Substitutions in an antibody against a Bacteriovorax oxidoreductase domain protein

The starting design was an antibody Fv that sat with loops from both VH and VL against its target, an oxidoreductase molybdopterin-binding domain protein from an unclassified Bacteriovorax. All structures and binding changes described here were computed rather than measured.

Target: MKGIFTILLALVFISNANARVPRQKIHLVGNYDKSIKSSFKVDFLNKYKLKKIKIRDPYQDNNFYEFEGLSLADIFNYFGPKAKSLDVVAINLYKINFKRNHPRAKKTFFVFKENGKFINVDKMGPMRIVRDYQGIIKDTDLALEGVEWVWMIKELRFE

Starting design: VH: QVKLVESGGGVVQPGRSLRLSCEASGFNSSRFDAHWVRQAPGKGLEWVAVIARNSLLTYYADSVKGRFTISRDNSKNTVFMQMDSLRAEDTAVYYCHRLYMSPYRIIHYWGQGTLVTVSS VL: DIQMTQSPSTLSASVGDRVTITCRASQFIASYLAWYQQKPGKAPKLLIYKASTLESGVPSRFSGSGSETHFTLTISSLQPDDVATYYCQEYLYYPHTFGQGTKVEIK

Folding the sequences together gives this model.
Amino acid sequence: MKGIFTILLALVFISNANARVPRQKIHLVGNYDKSIKSSFKVDFLNKYKLKKIKIRDPYQDNNFYEFEGLSLADIFNYFGPKAKSLDVVAINLYKINFKRNHPRAKKTFFVFKENGKFINVDKMGPMRIVRDYQGIIKDTDLALEGVEWVWMIKELRFE
Amino acid sequence: QVKLVESGGGVVQPGRSLRLSCEASGFNSSRFDAHWVRQAPGKGLEWVAVIARNSLLTYYADSVKGRFTISRDNSKNTVFMQMDSLRAEDTAVYYCHRLYMSPYRIIHYWGQGTLVTVSS
Amino acid sequence: DIQMTQSPSTLSASVGDRVTITCRASQFIASYLAWYQQKPGKAPKLLIYKASTLESGVPSRFSGSGSETHFTLTISSLQPDDVATYYCQEYLYYPHTFGQGTKVEIK
Repeated sequence: MKGIFTILLALVFISNANARVPRQKIHLVGNYDKSIKSSFKVDFLNKYKLKKIKIRDPYQDNNFYEFEGLSLADIFNYFGPKAKSLDVVAINLYKINFKRNHPRAKKTFFVFKENGKFINVDKMGPMRIVRDYQGIIKDTDLALEGVEWVWMIKELRFE
Repeated sequence: QVKLVESGGGVVQPGRSLRLSCEASGFNSSRFDAHWVRQAPGKGLEWVAVIARNSLLTYYADSVKGRFTISRDNSKNTVFMQMDSLRAEDTAVYYCHRLYMSPYRIIHYWGQGTLVTVSS
Repeated sequence: DIQMTQSPSTLSASVGDRVTITCRASQFIASYLAWYQQKPGKAPKLLIYKASTLESGVPSRFSGSGSETHFTLTISSLQPDDVATYYCQEYLYYPHTFGQGTKVEIK
């Protein structure tokens, strides 16, 4: 009867798919607001005023997706109000530095939902960076233009 | 079309150095992470090192850390591995591997391998 | 580091048999699992990536399934050309760890 039990769990799981929060946590390190817990799952972010943005994703065949999250400016203001820079670190240790006055701070978004659903690790979640931009990023330009599009974020290191 | 060609293998004595190269053609290699994977004679595959597409991340297997250095020159579509302080256990065929990962698409390319033999 | 455990180590089967190779990750890796075929003296050949996506040009008798920590490579009807060693590899975390390999032979 193991198969029946497994099927029942899968059905319960399917009926709550949109509510399922990725198990991976985001970690705050360094010069962050210490009144905030040092780690959290992405549903914690629902307490903030989130932004919804429709973006053509050059990594998803240039299709449009509606993303939900916080801008880079919001990330600094909410989590690192005294920090001058931020290292964004992925699960695979890929890392990008942003200064507080980054020229695209209001057009760079840390997103955890795509088309109303949490972004799981299979889609490079639990959190990704997307950028609000004009036109199409050519495939030949993507290695440079895509440097800031960090996926599978695990750590926000404020300095 | 797509081609990865490793070179620089050979026979060397323990304690010496070799520099491996992996040249890419037929694709935009600058958006790929680059890896080295090795296989000792009669043994399984062992992951060795990676350099990210923007060169801001390198990572090494514990067995080679401090002795091997991976680097890349995107203008030449080439990835390198400097292998210093070579040991007998570094004897292997070394494969170049390129990986592109995105939420929608994953692309793997592999080279043919270059043999490194470390013996006294 | 993640440990990848393949079973069996060696598998002997007849032409036409269904062959199953399993791979277990010591930690959650979502679906970031690849399967490779390697013949003596040759580079590894990618068969399957993202646990279940068949690489272009690979025969449809190969399939992959599983997620999280348990993965299976299946050959629906073993052919003589399938005699090789098969490796799984996780590619979510560094190091990108390979399984120990499964040697498949014809009886």

Numbering runs sequentially along each chain, not by an antibody scheme. CDR-H2 lay against target L93 and Y94, while CDR-H3 reached target Y59, Q60, D61, M124 and W151. CDR-L1 covered target V121 and D122, and CDR-L3 met target I91 and N92. Each step altered the best design so far, called the template.

Step 1 was VH L57T/Y100H. VH L57 had rested on target L93 and Y94, and VH Y100 on target Y59. Relative to the template, the pair made the predicted interaction neither stronger nor weaker, and was set aside. Threonine kept only target Y94 and histidine still met target Y59, suggesting some tolerance at both positions.

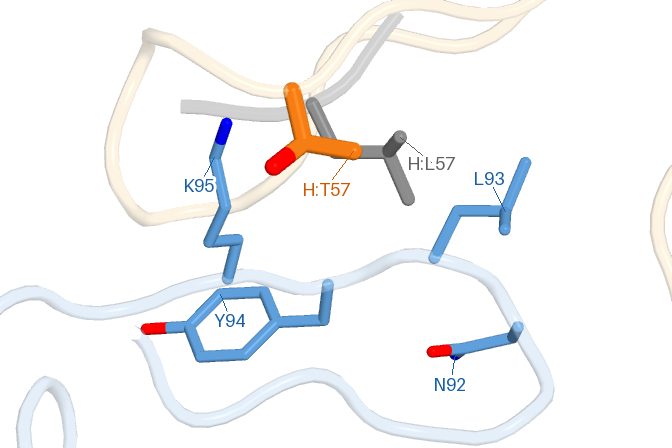
VH L57T near target L93 and Y94, with the old side chain gray, the new one orange and target residues blue. Here and below, any dashes link polar atoms that lie close in one sampled model; the discussion ignores those that don't recur across predictions.

Step 2 was VL S31Y/L92T. The serine had hydrogen-bonded to target D122, and the leucine had touched target I91, V121 and M152. This variant was predicted to bind far more weakly than the template. No reliable pose emerged, so crowding by tyrosine and loss of hydrophobic contact remained only possible causes.

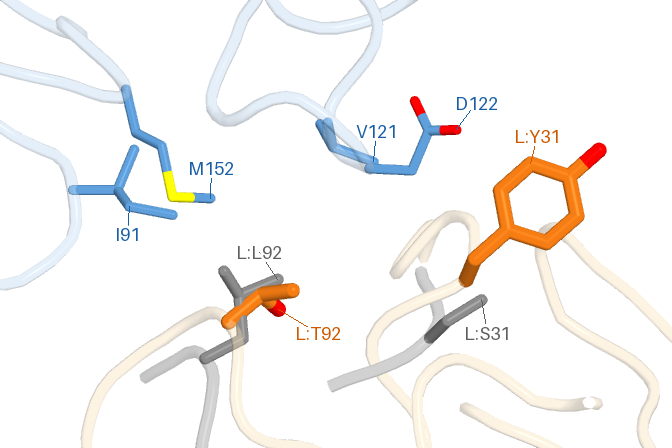
VL S31Y/L92T with target I91, V121, D122 and M152.

Step 3 combined VH L56E with VL Y94Q. The leucine had grazed target K95 and I96, while the tyrosine lay against target N92. With these substitutions, modelled binding went down sharply. The antibody could not be placed with confidence, leaving no contacts to explain the drop.

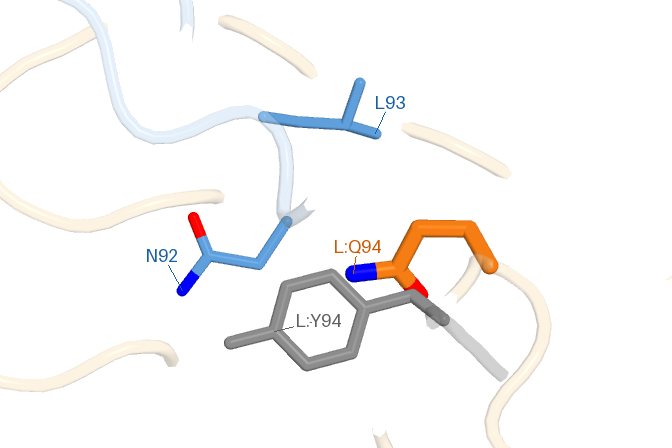
VL Y94Q beside target N92 and L93.

Step 4 was VH N54F/P103D. The asparagine had hydrogen-bonded to target Y94, and the proline had nestled among target Q60, K123, M124 and W151. In silico, the pair lowered affinity greatly. The pose was uncertain, but putting a charge in the proline's partly hydrophobic niche could have been costly, as could the bulky phenylalanine.

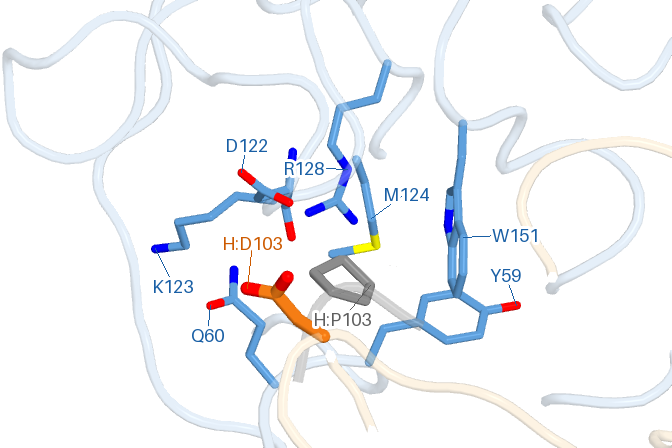
VH P103D among target Q60, K123, M124 and W151.

Step 5 paired VH S30V with VL F28Y. The serine had brushed target A143, and the phenylalanine had leaned on target R23 and V121. The computed interaction was about as strong as before, so the template stayed. Valine remained peripheral and tyrosine only skimmed target R23 and Q24, suggesting that this ring's original packing mattered little.

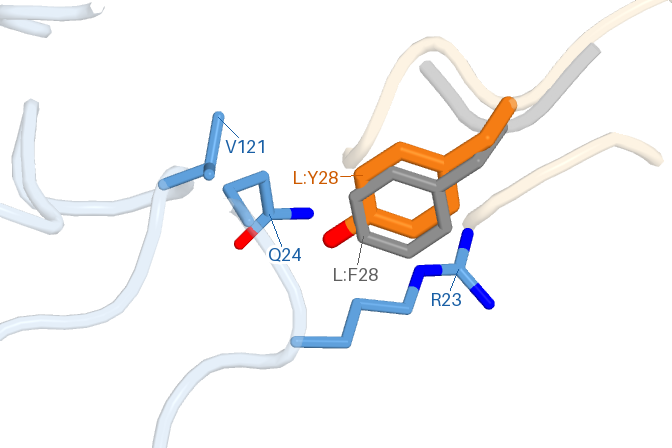
VL F28Y near target R23, Q24 and V121.

Step 6 was VH N54D/L56F, replacing the asparagine bonded to target Y94 and the leucine at the fringe of target K95 and I96. Compared with the template, the variant was expected to bind much more weakly. Without a dependable pose, the effects of added charge and added bulk could not be separated.

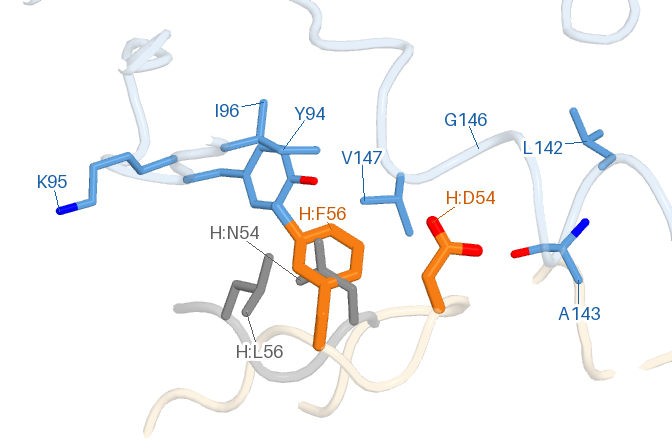
VH N54D/L56F with target Y94, K95 and I96.

Step 7 joined VH S30R to VL Y94L. The serine had lain just within reach of target A143, and the tyrosine against target N92. Predicted binding went up, and this variant became the template. Arginine made only slight contact, whereas leucine settled on target L93. That hydrophobic pairing may have helped, though neither substitution was tested alone. Elsewhere, VH Y104 lost its hydrogen bond to target D61.

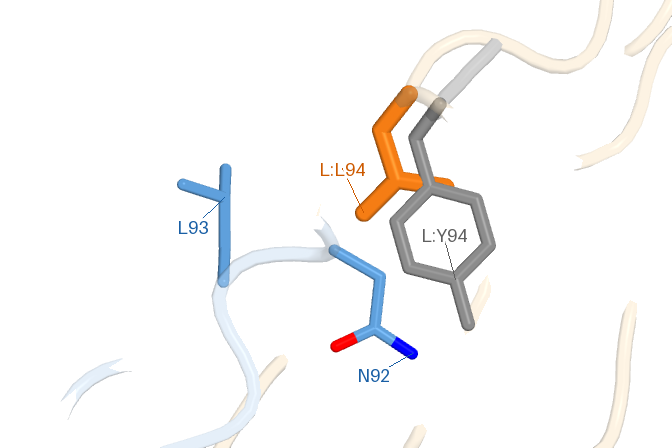
VL Y94L beside target N92 and L93.

Step 8 was VH Y59R/S102F. VH Y59 had contacted target L93, and VH S102 target Y59 and W151. In silico, affinity fell steeply. Both new residues kept the same partners, so the contacts explained little, although VH P103 left target R128, perhaps because phenylalanine displaced the loop.

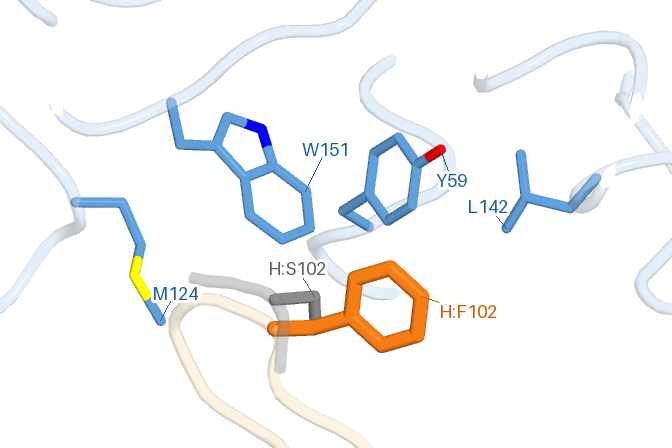
VH S102F near target Y59 and W151.

Step 9 was VH Y104N alone, at a tyrosine resting on target Q60. It made the predicted interaction stronger and was carried forward. Asparagine kept that contact and hydrogen-bonded to target D61. VH R105 also gained a salt bridge to target D61, and VH S102 a hydrogen bond to the target Y59 backbone. A polar side chain apparently suited this acidic spot better than the aromatic ring.

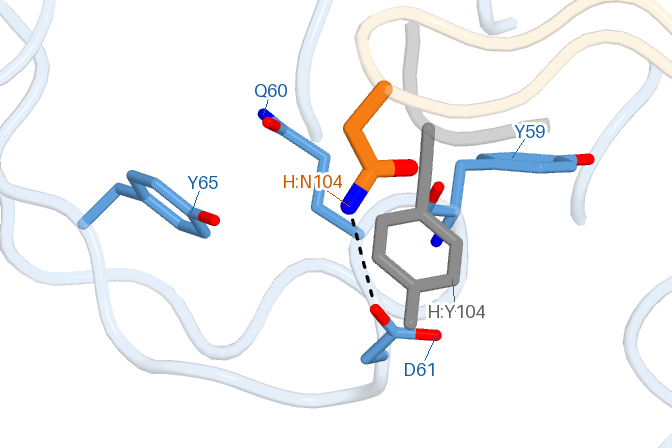
VH Y104N with target Y59, Q60, D61 and Y65.

Step 10 was VH M101W/N104R. Methionine had lain on target M124, and asparagine had engaged target Q60 and D61. The variant was predicted to bind more weakly than the template. Tryptophan met target M152 instead of M124, while arginine formed a salt bridge with target D61. The altered packing may have outweighed any benefit from the charge pair.

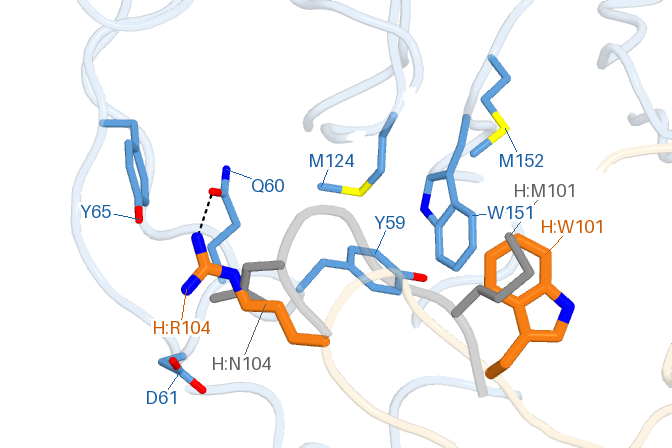
VH M101W/N104R with target Q60, D61, M124 and M152.

Step 11 combined VH M101I with VL Y32I. Both old residues had touched target M124, and the tyrosine had also met target M152 and hydrogen-bonded to the backbone of target V121 and D122. Modelled binding went down. VH I101 still reached target M124, but VL I32, shorter and lacking a hydroxyl, lost the hydrogen bonds and both methionine contacts, which plausibly contributed.

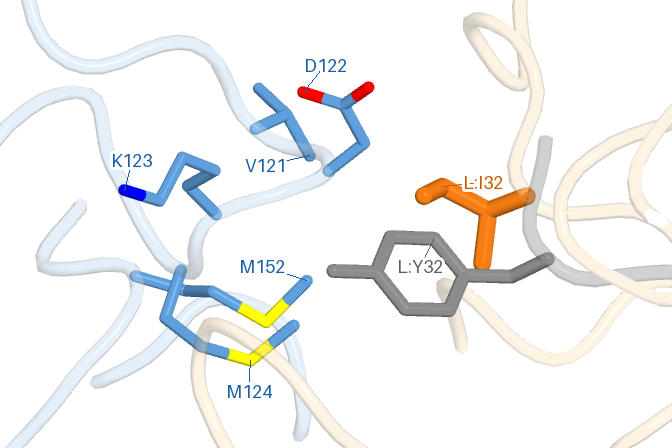
VL Y32I among target V121, D122, M124 and M152.

Step 12 was VH L57D/S102D. Leucine had covered target L93 and Y94, and serine had bonded to the target Y59 backbone. In silico, affinity was essentially unaltered, and the template was retained. VH D57 gained a hydrogen bond to the target K95 backbone, while the serine's bond and the VH R105 salt bridge disappeared. Gains and losses may have cancelled.

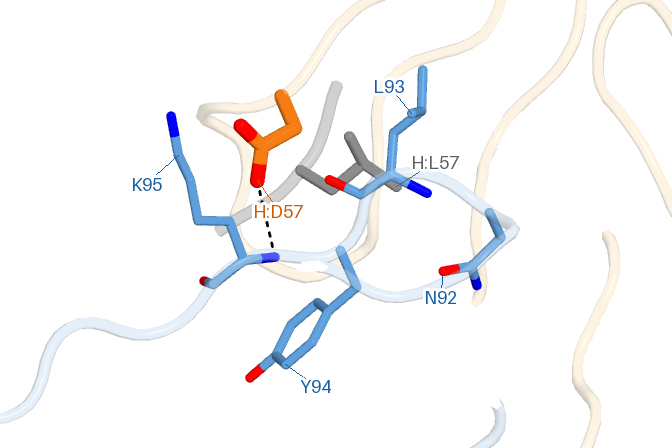
VH L57D near target L93, Y94 and K95.

Step 13 was VH M101I by itself, at the methionine touching target M124. Relative to the template, it made the computed interaction weaker. Isoleucine kept the same partner, so the contacts offered no explanation. A flexible, unbranched side chain may simply have fitted better than either isoleucine or tryptophan.

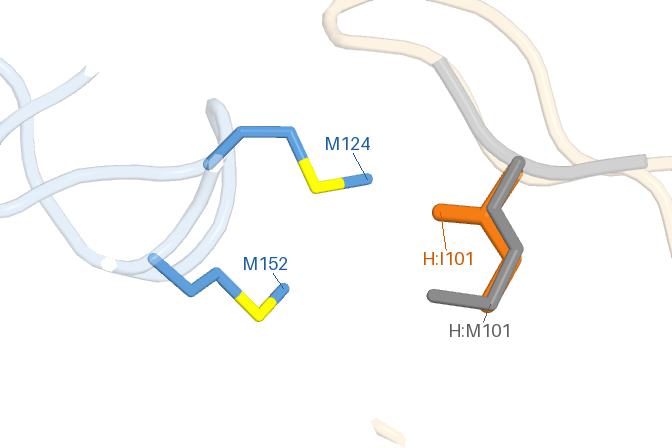
VH M101I beside target M124 and M152.

Step 14 was VH L57E/N104R. Leucine had sat on target L93 and Y94, while asparagine touched target Q60 and bonded to target D61. The variant was predicted to bind tighter and became the template. Glutamate lay against target K95, and arginine kept target Q60 while making a salt bridge to target D61 and a hydrogen bond to target Y65. Complementary charges probably helped, but the credit could not be divided.

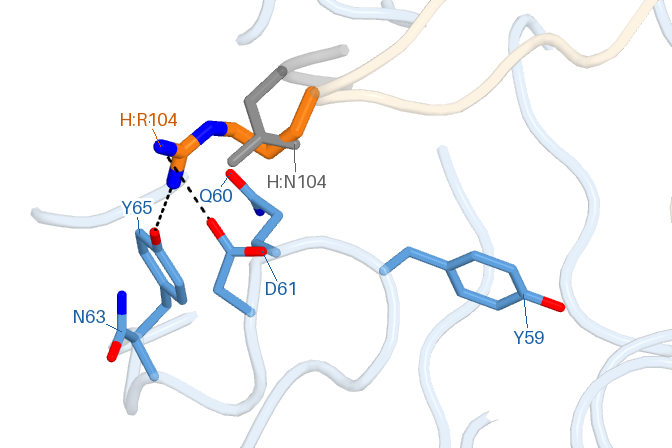
VH N104R with target Q60, D61 and Y65.

Step 15 paired VH N54M with VL L92H. Asparagine had touched target Y94 and bonded to the target K95 backbone, and leucine had contacted target I91, V121 and M152. With these substitutions, expected binding dropped a long way. Methionine shifted to target A143, L144 and V147, and histidine lost target V121. Either the missing hydrogen bond or the reduced packing could have been responsible.

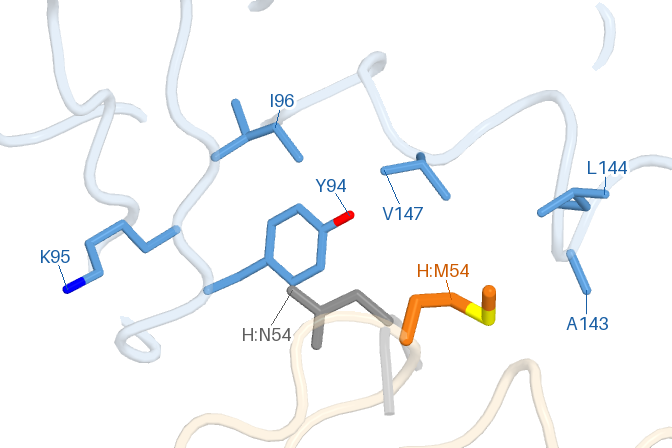
VH N54M among target Y94, K95, A143, L144 and V147.

Step 16 was VH S102A, at a serine lying against target Y59. In silico, affinity stayed about level, and the serine was kept. Alanine held the same contact, although VH R104 lost its salt bridge to target D61. The hydroxyl, no longer bonded to the target in this template, seemed dispensable.

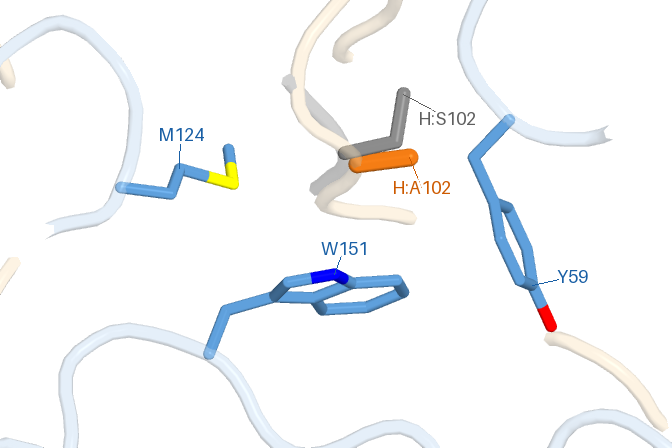
VH S102A near target Y59, M124 and W151.

Step 17 was VH R53Q/E57I. Arginine had leaned on target Y94 and hydrogen-bonded to the backbone of target G146 and W149, while glutamate met target K95. The pair made the predicted interaction far weaker. Glutamine held no lasting contact, isoleucine touched target Y94 and K95, and VH N54 and VH Y59 lost their bonds to the target backbone. Disruption of this polar network was the likely cause.

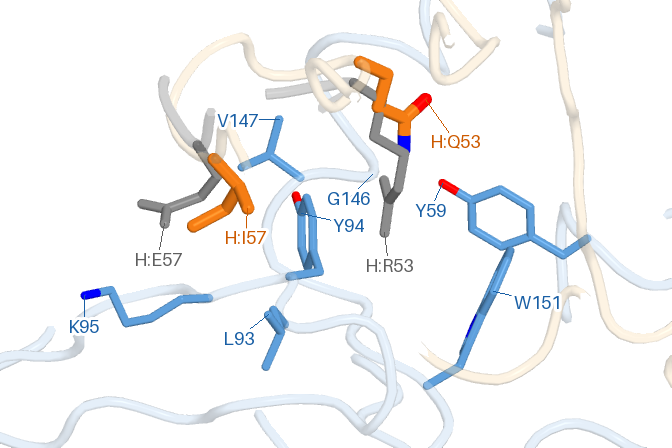
VH R53Q/E57I with target L93, Y94, K95 and G146.

The best design was the template from step 14, carrying VH S30R/L57E/Y104R and VL Y94L. It was predicted to bind far better than the start, with a confidently modelled interface.

Final design: VH: QVKLVESGGGVVQPGRSLRLSCEASGFNSRRFDAHWVRQAPGKGLEWVAVIARNSLETYYADSVKGRFTISRDNSKNTVFMQMDSLRAEDTAVYYCHRLYMSPRRIIHYWGQGTLVTVSS VL: DIQMTQSPSTLSASVGDRVTITCRASQFIASYLAWYQQKPGKAPKLLIYKASTLESGVPSRFSGSGSETHFTLTISSLQPDDVATYYCQEYLYLPHTFGQGTKVEIK

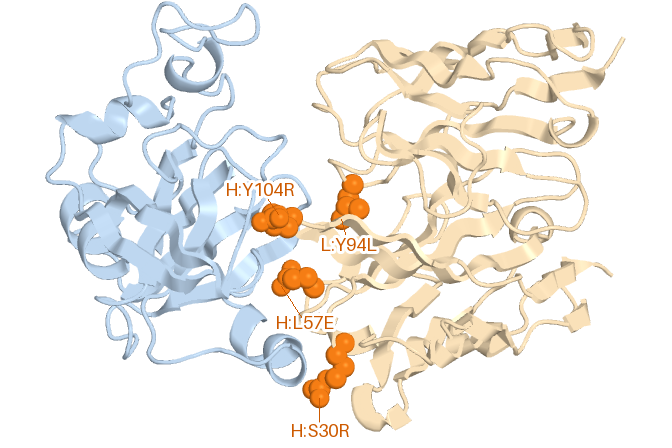
The final complex, with the target pale blue, the binder pale orange and side chains that differ from the start as orange spheres.

Overall, the predictions favored polar or complementary charged residues facing the target's charges: asparagine or arginine at VH 104 by target D61 and, together with that arginine, glutamate at VH 57 by target K95. They favored nonpolar packing from methionine at VH 101 on target M124 and, alongside VH R30, leucine at VL 94 on target L93. VH 102 tolerated small side chains.

The predictions also favored keeping the hydrogen bonds from VH R53, VH N54 and VL Y32 to the target backbone, and the packing of VH P103 and VL L92, although that evidence came only from paired substitutions. The changes to avoid were isoleucine at VH 101 and, less certainly, large aromatics at VH 101, VH 102 or VL 31, a charge at VH 103, polar residues at VL 92, and replacement of VH N54.